# Designing a minibinder against mycothiol acetyltransferase

How does a small helical protein hold on to a surface that mixes oily side chains with both positive and negative charges? That is the problem posed by this site on mycothiol acetyltransferase from Grimontia. Every group that a binder covers gives up contact with water, and the new neighbours have to repay that cost.

The target sequence, which may be one domain of the enzyme: MNVLVRNASLQDVSNIAQIHVDAWIQTYEGLIPEDYIKAQTLEKREALWRKIISKNLAHVLVAEQNHSLIGFASFGQDVDSPTPNSYELTSIYLLPQATGRGVGKALYSECEKRLQHLQAESVSLWVLDTNHRAINFYNKLGFEATGKSNKERSGNITLNDLEMVKRLDIS

The starting 65-residue binder: FDLREIISKIGEDPEEAFDELMKRYDKVKEKYDEVEDEDSEEGIELRYELLEIARAALFVARQGP

Backbone model:
């Protein structure tokens, strides 16, 4: 089965929100308190993604298979970076059953094509330090750890995110 | 000044933080749409503020509560 990657539209908001909630639960279950995970309701995610897409706050792509969304990604310009043309991959999530099938690679590859059209010189991301599967996935895509980390609190737990960066071939 | 830091200090209600960012975005967007010269100092500053707010909104979307 081929995976189609395309721009998200407002028709996709409910499906994006559902993927986000499901993937978030899978990623953080056992790492943060269940009450904090459950606070990520579908209604809250729908409202958020509707505004992001309707206001064009980010580039949002969806992965489709058999007319069903199985993943999405978002990226935007990193305006806080002192380096011009820096972008951030802010989300990349798949349904659990879509992982390990090359869908993530297909989705990222299309993101990278869009970044190259935007003249992006680099793309960065933040990944939970204990999320070894994601770190390995990003390494295989050509991302490298920068050595920077960021601690954030989620309830009584401190999460440690690692920065990874990929330099892009520009025109 | 770091919008992400301010958002996290507002508390553990990311929905409220996101709504405040959207209200600020709309106000700045209205001002930006009225700028006569987008490449003026004012136009450039407003465009960067819109990008900062957009990035902060995406940061809230990425983070949990």
């Amino acid at each position: 089965m081929n995976v189609l990657v395309r721009n998200a539209s407002l028709q996709d908001v409910s499906n994006i929100a559902q993927i986000h909630v499901d993937a978030w639960i899978q990623t953080y279950e056992g790492l943060i308190p269940e009450d904090y995970i459950k606070a990520q309701t579908l209604e809250k995610r729908e409202a958020l993604w509707r505004k992001i897409i309707s206001k064009n706050l980010a580039h949002v792509l969806v992965a489709e298979q058999n007319h069903s969304l199985i993943g999405f990604a978002s990226f935007g310009q990193d305006v806080d970076s002192p380096t011009p043309n820096s972008y951030e991959l802010t989300s990349i999530y798949l349904l659990p059953q879509a992982t390990g099938r090359g869908v993530g690679k297909a989705l990222y590859s299309e993101c990278e094509k869009r970044l190259q059209h935007l003249q992006a010189e680099s793309v960065s991301l933040w990944v939970l330090d204990t999320n070894h599967r994601a770190i390995n996935f990003y390494n295989k895509l050509g991302f490298e750890a920068t050595g920077k980390s960021n601690k954030e609190r989620s309830g009584n737990i401190t999460l440690n995110d690692l920065e990874m960066v990929k330099r892009l071939d520009i025109s | 000044f770091d919008l992400r830091e301010i958002i996290s200090k507002i508390g553990e209600d990311p929905e409220e933080a996101f709504d405040e960012l959207m209200k600020r975005y709309d106000k700045v967007k209205e001002k930006y749409d009225e700028v006569e010269d987008e490449d003026s100092e004012e136009g450039i500053e407003l465009r960067y503020e819109l990008l900062e707010i957009a990035r902060a909104a995406l940061f809230v979307a990425r983070q949990g509560p």

All structures and binding outcomes here are computed, not measured. Each mutant is made from the running best and compared with it.

## Tyr25 to Glu

Q: Would Tyr25 to Glu strengthen the binder's grip?

A: No, the predicted grip is far weaker. Tyr25, in the binder's second helix, rests against target Leu57, and the mutant cannot be placed with confidence. A charged carboxylate is probably a poor replacement for an aromatic ring beside leucine.

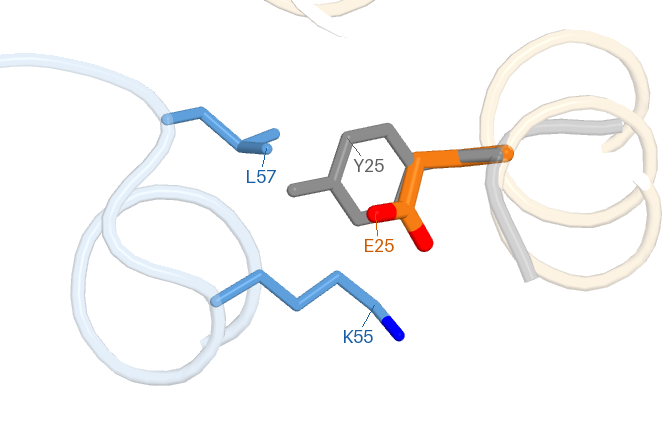
Tyr25 to Glu, laid onto the earlier pose near target Lys55 and Leu57, with the old side chain gray, the new one orange and target residues blue. In every panel, a dashed line is a polar contact in that particular model; the text goes by what most predictions agree on, which may be fewer bonds.

## Phe18 to Tyr

Q: Should we expect Phe18 to Tyr to leave binding intact, or change it?

A: Change it, much for the worse, in the prediction. Phe18, in the second helix, nestles among target Leu48, Lys51 and Ile52. No reliable pose emerges with tyrosine, whose hydroxyl may lack room or a hydrogen-bond partner in these greasy surroundings.

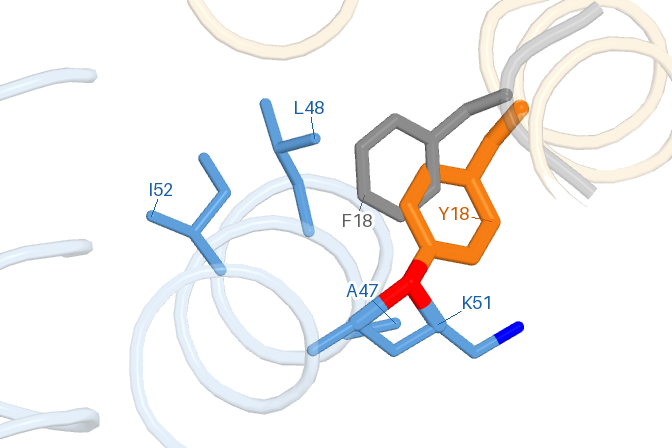
Phe18 to Tyr beside target Ala47, Leu48, Lys51 and Ile52.

## Leu51 to His

Q: Is it correct to say that Leu51 to His outperforms the running best?

A: No, it is predicted to underperform. Leu51, in the binder's third helix, leans on target Val79, while the mutant's placement is uncertain. A polar imidazole presumably suits valine less well than leucine's hydrocarbon does.

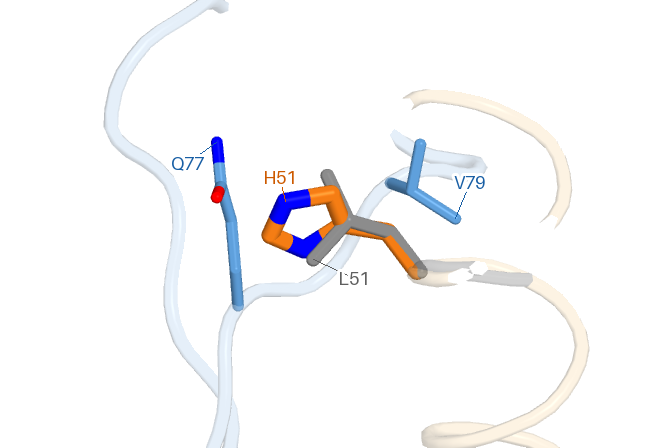
Leu51 to His, laid onto the earlier pose near target Gln77 and Val79.

## Ala54 to Ser

Q: A quick check on Ala54 to Ser: gain, loss, or wash?

A: A predicted loss. The methyl of Ala54, in the third helix, meets target Leu57. Serine yields no dependable pose, perhaps because its hydroxyl would give up water for a leucine that cannot hydrogen-bond with it.

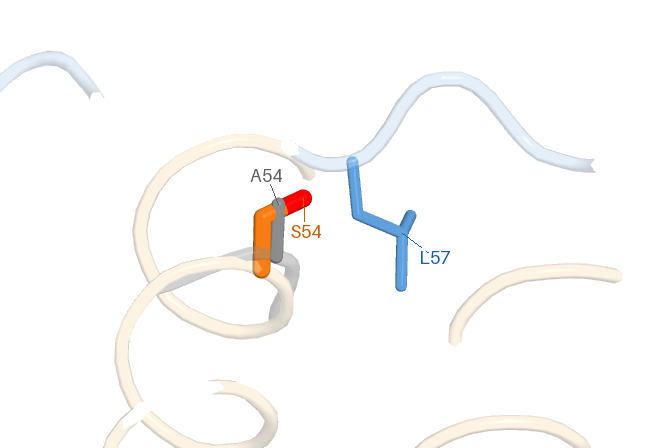
Ala54 to Ser beside target Leu57.

## Pro65 to Met

Q: Might Pro65 to Met be expected to bind more poorly?

A: No, modelled binding is similar. Proline, at the end of the binder's tail, only grazes target Trp24. Methionine makes a backbone hydrogen bond to target Gln40, but that appears insufficient to help, and the starting design remains the running best.

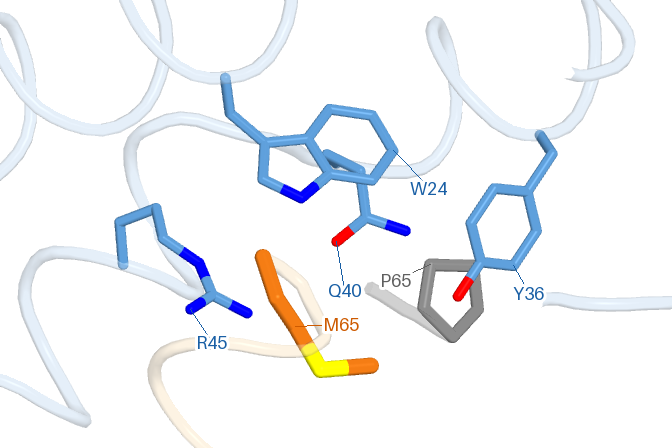
Pro65 to Met, with the old binder laid onto the new pose, near target Trp24, Tyr36, Gln40 and Arg45.

## Glu52 to Gln

Q: In which direction does Glu52 to Gln push binding?

A: Upward, by prediction, and this mutant becomes the running best. Glu52, in the third helix, lies against target Val79 but brings its negative charge near target Asp80. Neutral glutamine only brushes both, and binder Tyr48 gains a hydrogen bond to Asp80. Relief of repulsion is the likely benefit, possibly helped by that bond.

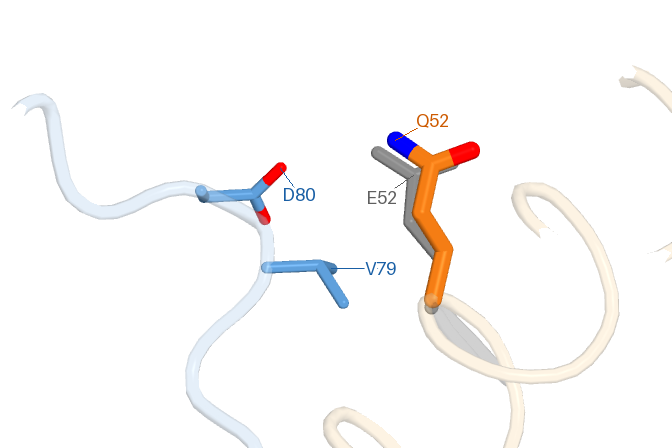
Glu52 to Gln beside target Val79 and Asp80.

## Tyr25 to Phe and Arg55 to Glu

Q: Would Tyr25 to Phe together with Arg55 to Glu tighten the grip?

A: No, the pair weakens the computed grip. Phe25 keeps tyrosine's contacts with target Lys55 and Leu57. In the third helix, however, Arg55 forms salt bridges with target Asp78, Asp80 and Glu88, and glutamate faces them with like charge while touching target Val79. Binder Tyr48 also loses Val79 and Asp80. The charge reversal is the likelier cause, though this mutant does not isolate it.

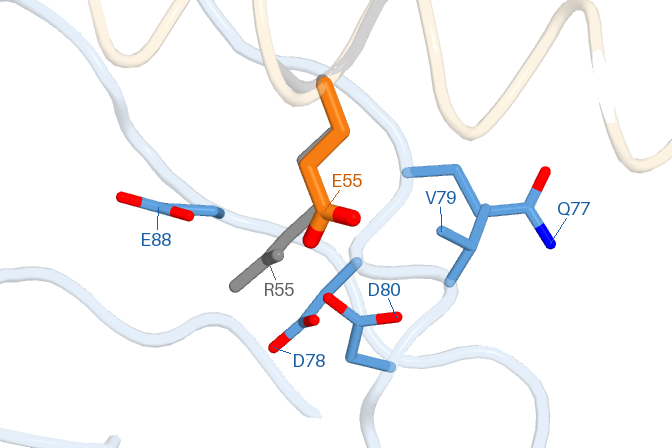
Arg55 to Glu among target Gln77, Asp78, Val79, Asp80 and Glu88.

## Glu15 to Asp

Q: Should Glu15 to Asp preserve binding, or alter it?

A: It is predicted to preserve it. Glu15, in the second helix, touches target Lys44 and forms a salt bridge with it. The shorter aspartate does the same and also pairs with target Arg45. Either acid seems to serve, and glutamate stays.

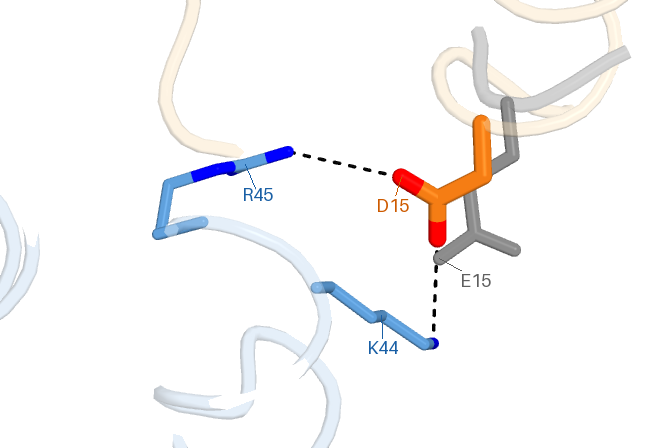
Glu15 to Asp beside target Lys44 and Arg45.

## Tyr25 to Trp

Q: Is it fair to say that Tyr25 to Trp beats the running best?

A: Yes, it is predicted to bind better, and it is carried forward. Both rings lie against target Lys55 and Leu57, so the contacts alone do not explain the gain. This nonpolar spot may prefer a ring without tyrosine's hydroxyl.

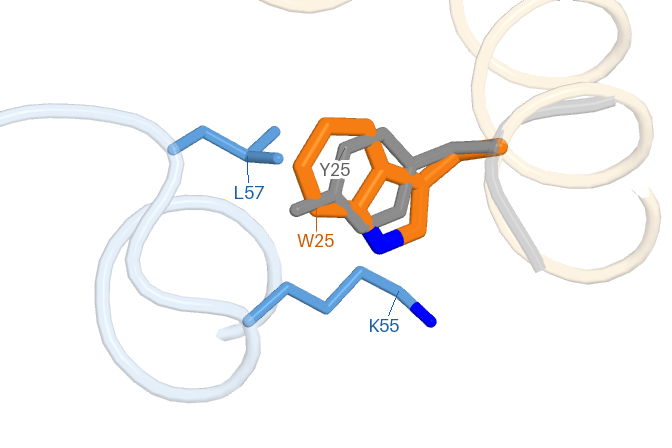
Tyr25 to Trp beside target Lys55 and Leu57.

## Ala61 to Val

Q: What about Ala61 to Val: gain, loss, or wash?

A: A wash, as modelled, so alanine stays. Late in the third helix, Ala61 touches target Leu48 and hydrogen-bonds through its backbone to target Arg45. Valine keeps both and reaches target Trp49 and Ile52, while binder Arg62 gains a salt bridge to target Glu88. Valine's poorer fit to a helix may offset the added contact.

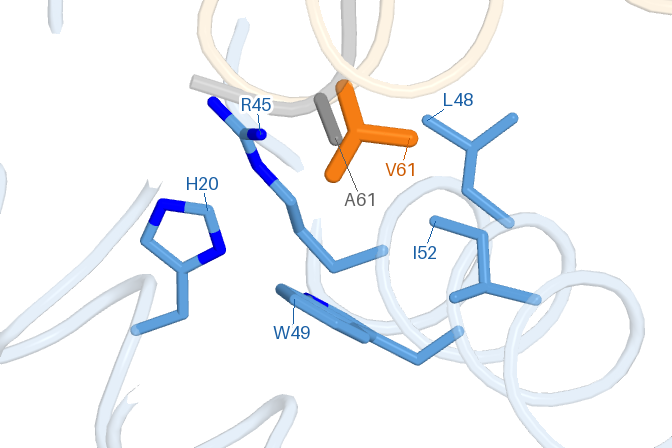
Ala61 to Val among target His20, Arg45, Leu48, Trp49 and Ile52.

## Leu58 to His

Q: Might Leu58 to His bind the target more poorly?

A: Yes, far poorer binding is expected. Leu58, in the third helix, fits against target Ile52, Ala58 and Thr90. Histidine leaves Ile52, reaches target Phe75 and hydrogen-bonds to target Ser74 and Thr90. Elsewhere, binder Asp19, Ala61 and Gln63 lose contacts with target Lys51, Leu48 and Glu152, respectively. The new hydrogen bonds apparently cannot repay the loss of a good hydrophobic fit.

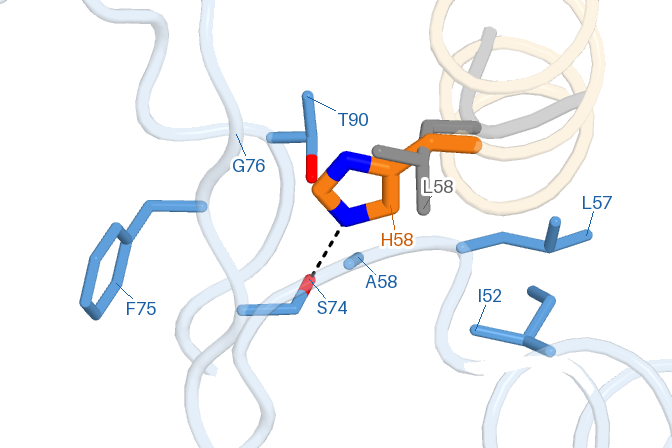
Leu58 to His among target Ile52, Leu57, Ala58, Ser74, Phe75, Gly76 and Thr90.

## Gln63 to Val and Pro65 to Ile

Q: Which way do Gln63 to Val and Pro65 to Ile together move binding?

A: Sharply upward in the prediction, giving a new running best. Gln63, at the end of the third helix, hydrogen-bonds to target Glu152 and, through its backbone, to target Arg45. Valine instead settles against target Ser154 and Leu159, with a backbone hydrogen bond to target Tyr36. Pro65 merely skims Ser154, whereas isoleucine lies against target Lys44 and Leu48 and bonds through its backbone to target Gln40.

In exchange, binder Glu15 loses its packing against Lys44, binder Asp19 its salt bridge to target Lys51, and binder Ala61 its bond to Arg45. Better nonpolar anchoring of this end plausibly outweighs those losses, but neither substitution can take the credit alone.

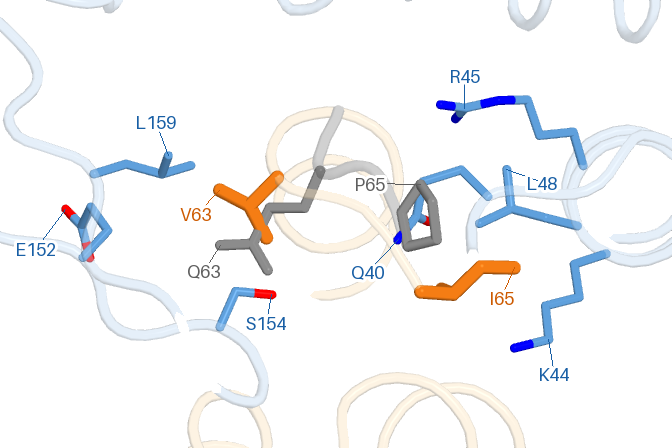
Gln63 to Val and Pro65 to Ile among target Gln40, Lys44, Arg45, Leu48, Glu152, Ser154 and Leu159.

## Glu15 to Trp

Q: Would Glu15 to Trp give a firmer hold?

A: No, the predicted hold is weaker. Tryptophan trades the salt bridge with target Lys44 for packing against Lys44 and target Leu48. Binder Ile65 gains contact with target Arg45 but loses its bond to target Gln40, and binder Val63 leaves target Ser154 and Leu159. Besides removing a useful charge, the ring may crowd the tail.

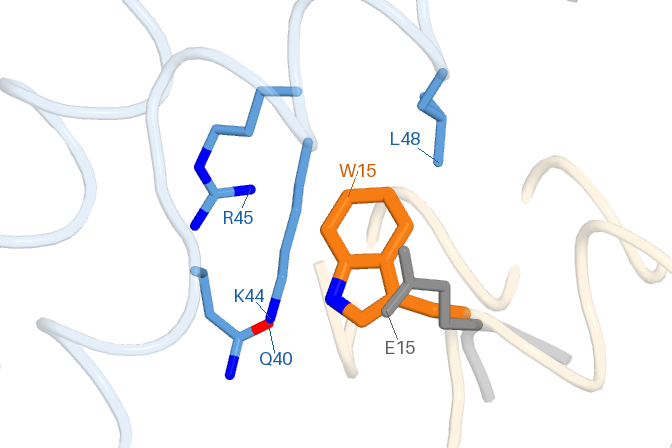
Glu15 to Trp beside target Gln40, Lys44, Arg45 and Leu48.

## Gly64 to Leu

Q: Should we expect binding to hold steady with Gly64 to Leu, or to change?

A: To change, with a large predicted drop. Gly64, in the tail, lightly touches target Trp24, Tyr36, Gln40 and Ser154. Leu64 makes backbone hydrogen bonds to target His20 and Arg45. Despite some gains elsewhere, binder Gly11 loses its backbone bond to target Gly155, binder Phe18 leaves target Ile52, and binder Tyr48 leaves target Val79. Glycine's small size or flexibility probably lets the tail fit without disturbing the rest.

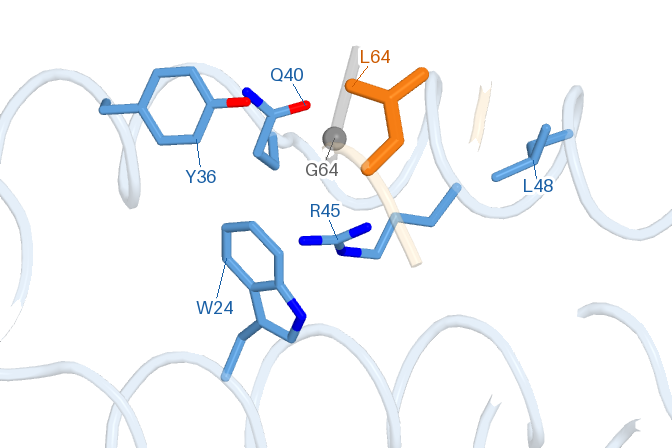
Gly64 to Leu among target Trp24, Tyr36, Gln40, Arg45 and Leu48.

## Pro14 to Tyr

Q: Can we say that Pro14 to Tyr outperforms the running best?

A: No, its computed binding is far worse. Pro14, early in the second helix, just brushes target Ser154 and Gly155, and tyrosine just brushes target Tyr36. Binder Asp19 regains target Lys51, but the bond from binder Gly11 to Gly155 disappears, as does binder Val63's packing against Ser154 and target Leu159. Compact, rigid proline may shape this corner so that its neighbours can engage.

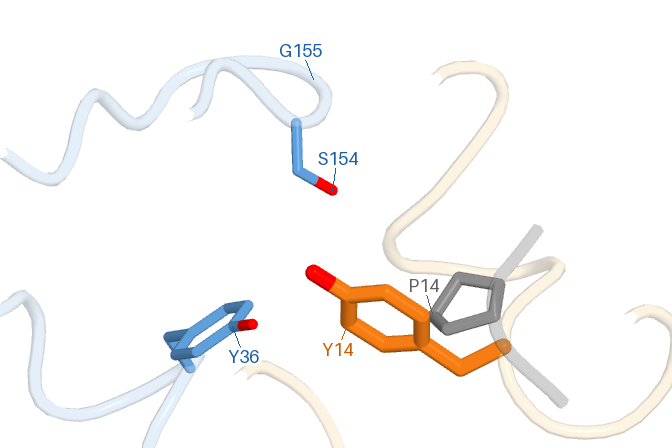
Pro14 to Tyr near target Tyr36, Ser154 and Gly155.

## Glu20 to Gln and Gly64 to Leu

Q: Now Glu20 to Gln with Gly64 to Leu: gain, loss, or wash?

A: A large predicted loss. Position 20, in the second helix, has no lasting target contact with either side chain. Leu64 only skims target His20, Gln40, Arg45 and Leu48, and the binder shifts. Binder Gly11, Phe18 and Tyr48 lose the same contacts as with Gly64 to Leu alone, which suggests that leucine is again responsible.

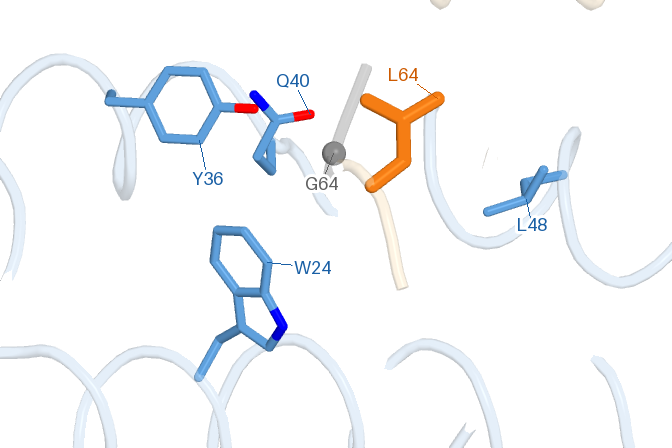
Gly64 to Leu in the double mutant, near target Trp24, Tyr36, Gln40 and Leu48.

## Trp25 to Phe

Q: Might Trp25 to Phe be expected to weaken binding?

A: No, predicted binding is similar, and tryptophan stays. Phenylalanine covers the same target residues, Lys55 and Leu57. Aromatic, nonpolar character therefore seems to matter more here than ring size.

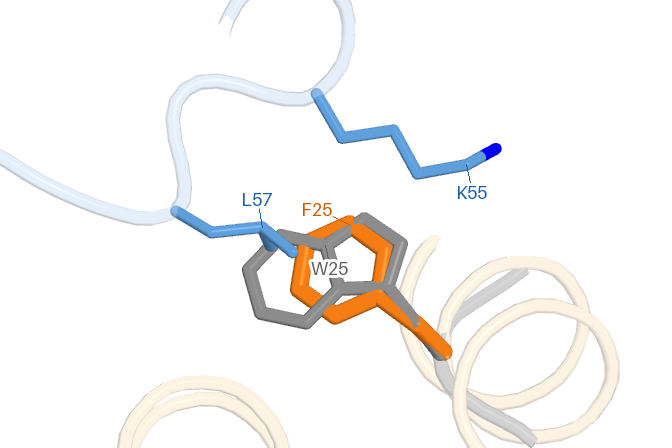
Trp25 to Phe beside target Lys55 and Leu57.

## What this target wants

The best design overall carries Tyr25 to Trp, Glu52 to Gln, Gln63 to Val and Pro65 to Ile. It is predicted to bind far better than the start, with a confidently modelled interface.

Its sequence: FDLREIISKIGEDPEEAFDELMKRWDKVKEKYDEVEDEDSEEGIELRYELLQIARAALFVARVGI

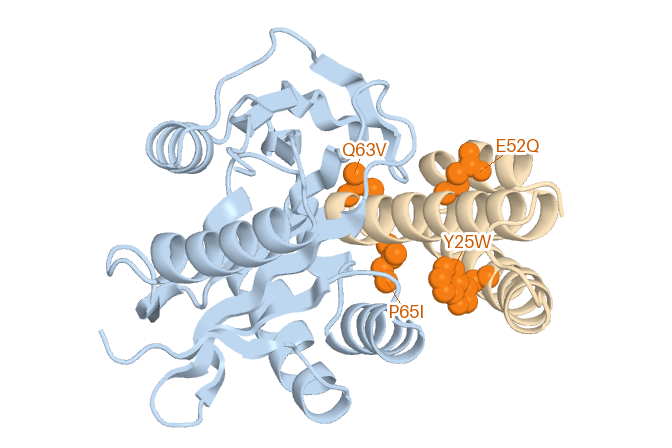
The final complex, with the target pale blue, the binder pale orange and side chains that differ from the start as orange spheres.

The predictions favor a nonpolar centre. Binder Phe18 and Leu58 meet target Ile52, binder Leu51 meets target Val79, and binder Ala54 joins tryptophan or phenylalanine at position 25 around target Leu57. Polar replacements at these positions fare worse, even when they make hydrogen bonds.

Around that centre, they favor matched charges: an acid at binder position 15 for target Lys44, and arginine at 55 with neutral glutamine at 52 for the target's acidic patch of Asp78, Asp80 and Glu88. Negative charge facing that patch is best avoided.

At the binder's end, they favor Val63 and Ile65 together, reaching target Leu159 and Leu48, respectively. They also favor keeping binder Pro14 and Gly64, where bulkier residues cost contacts elsewhere, including the backbone bond between binder Gly11 and target Gly155.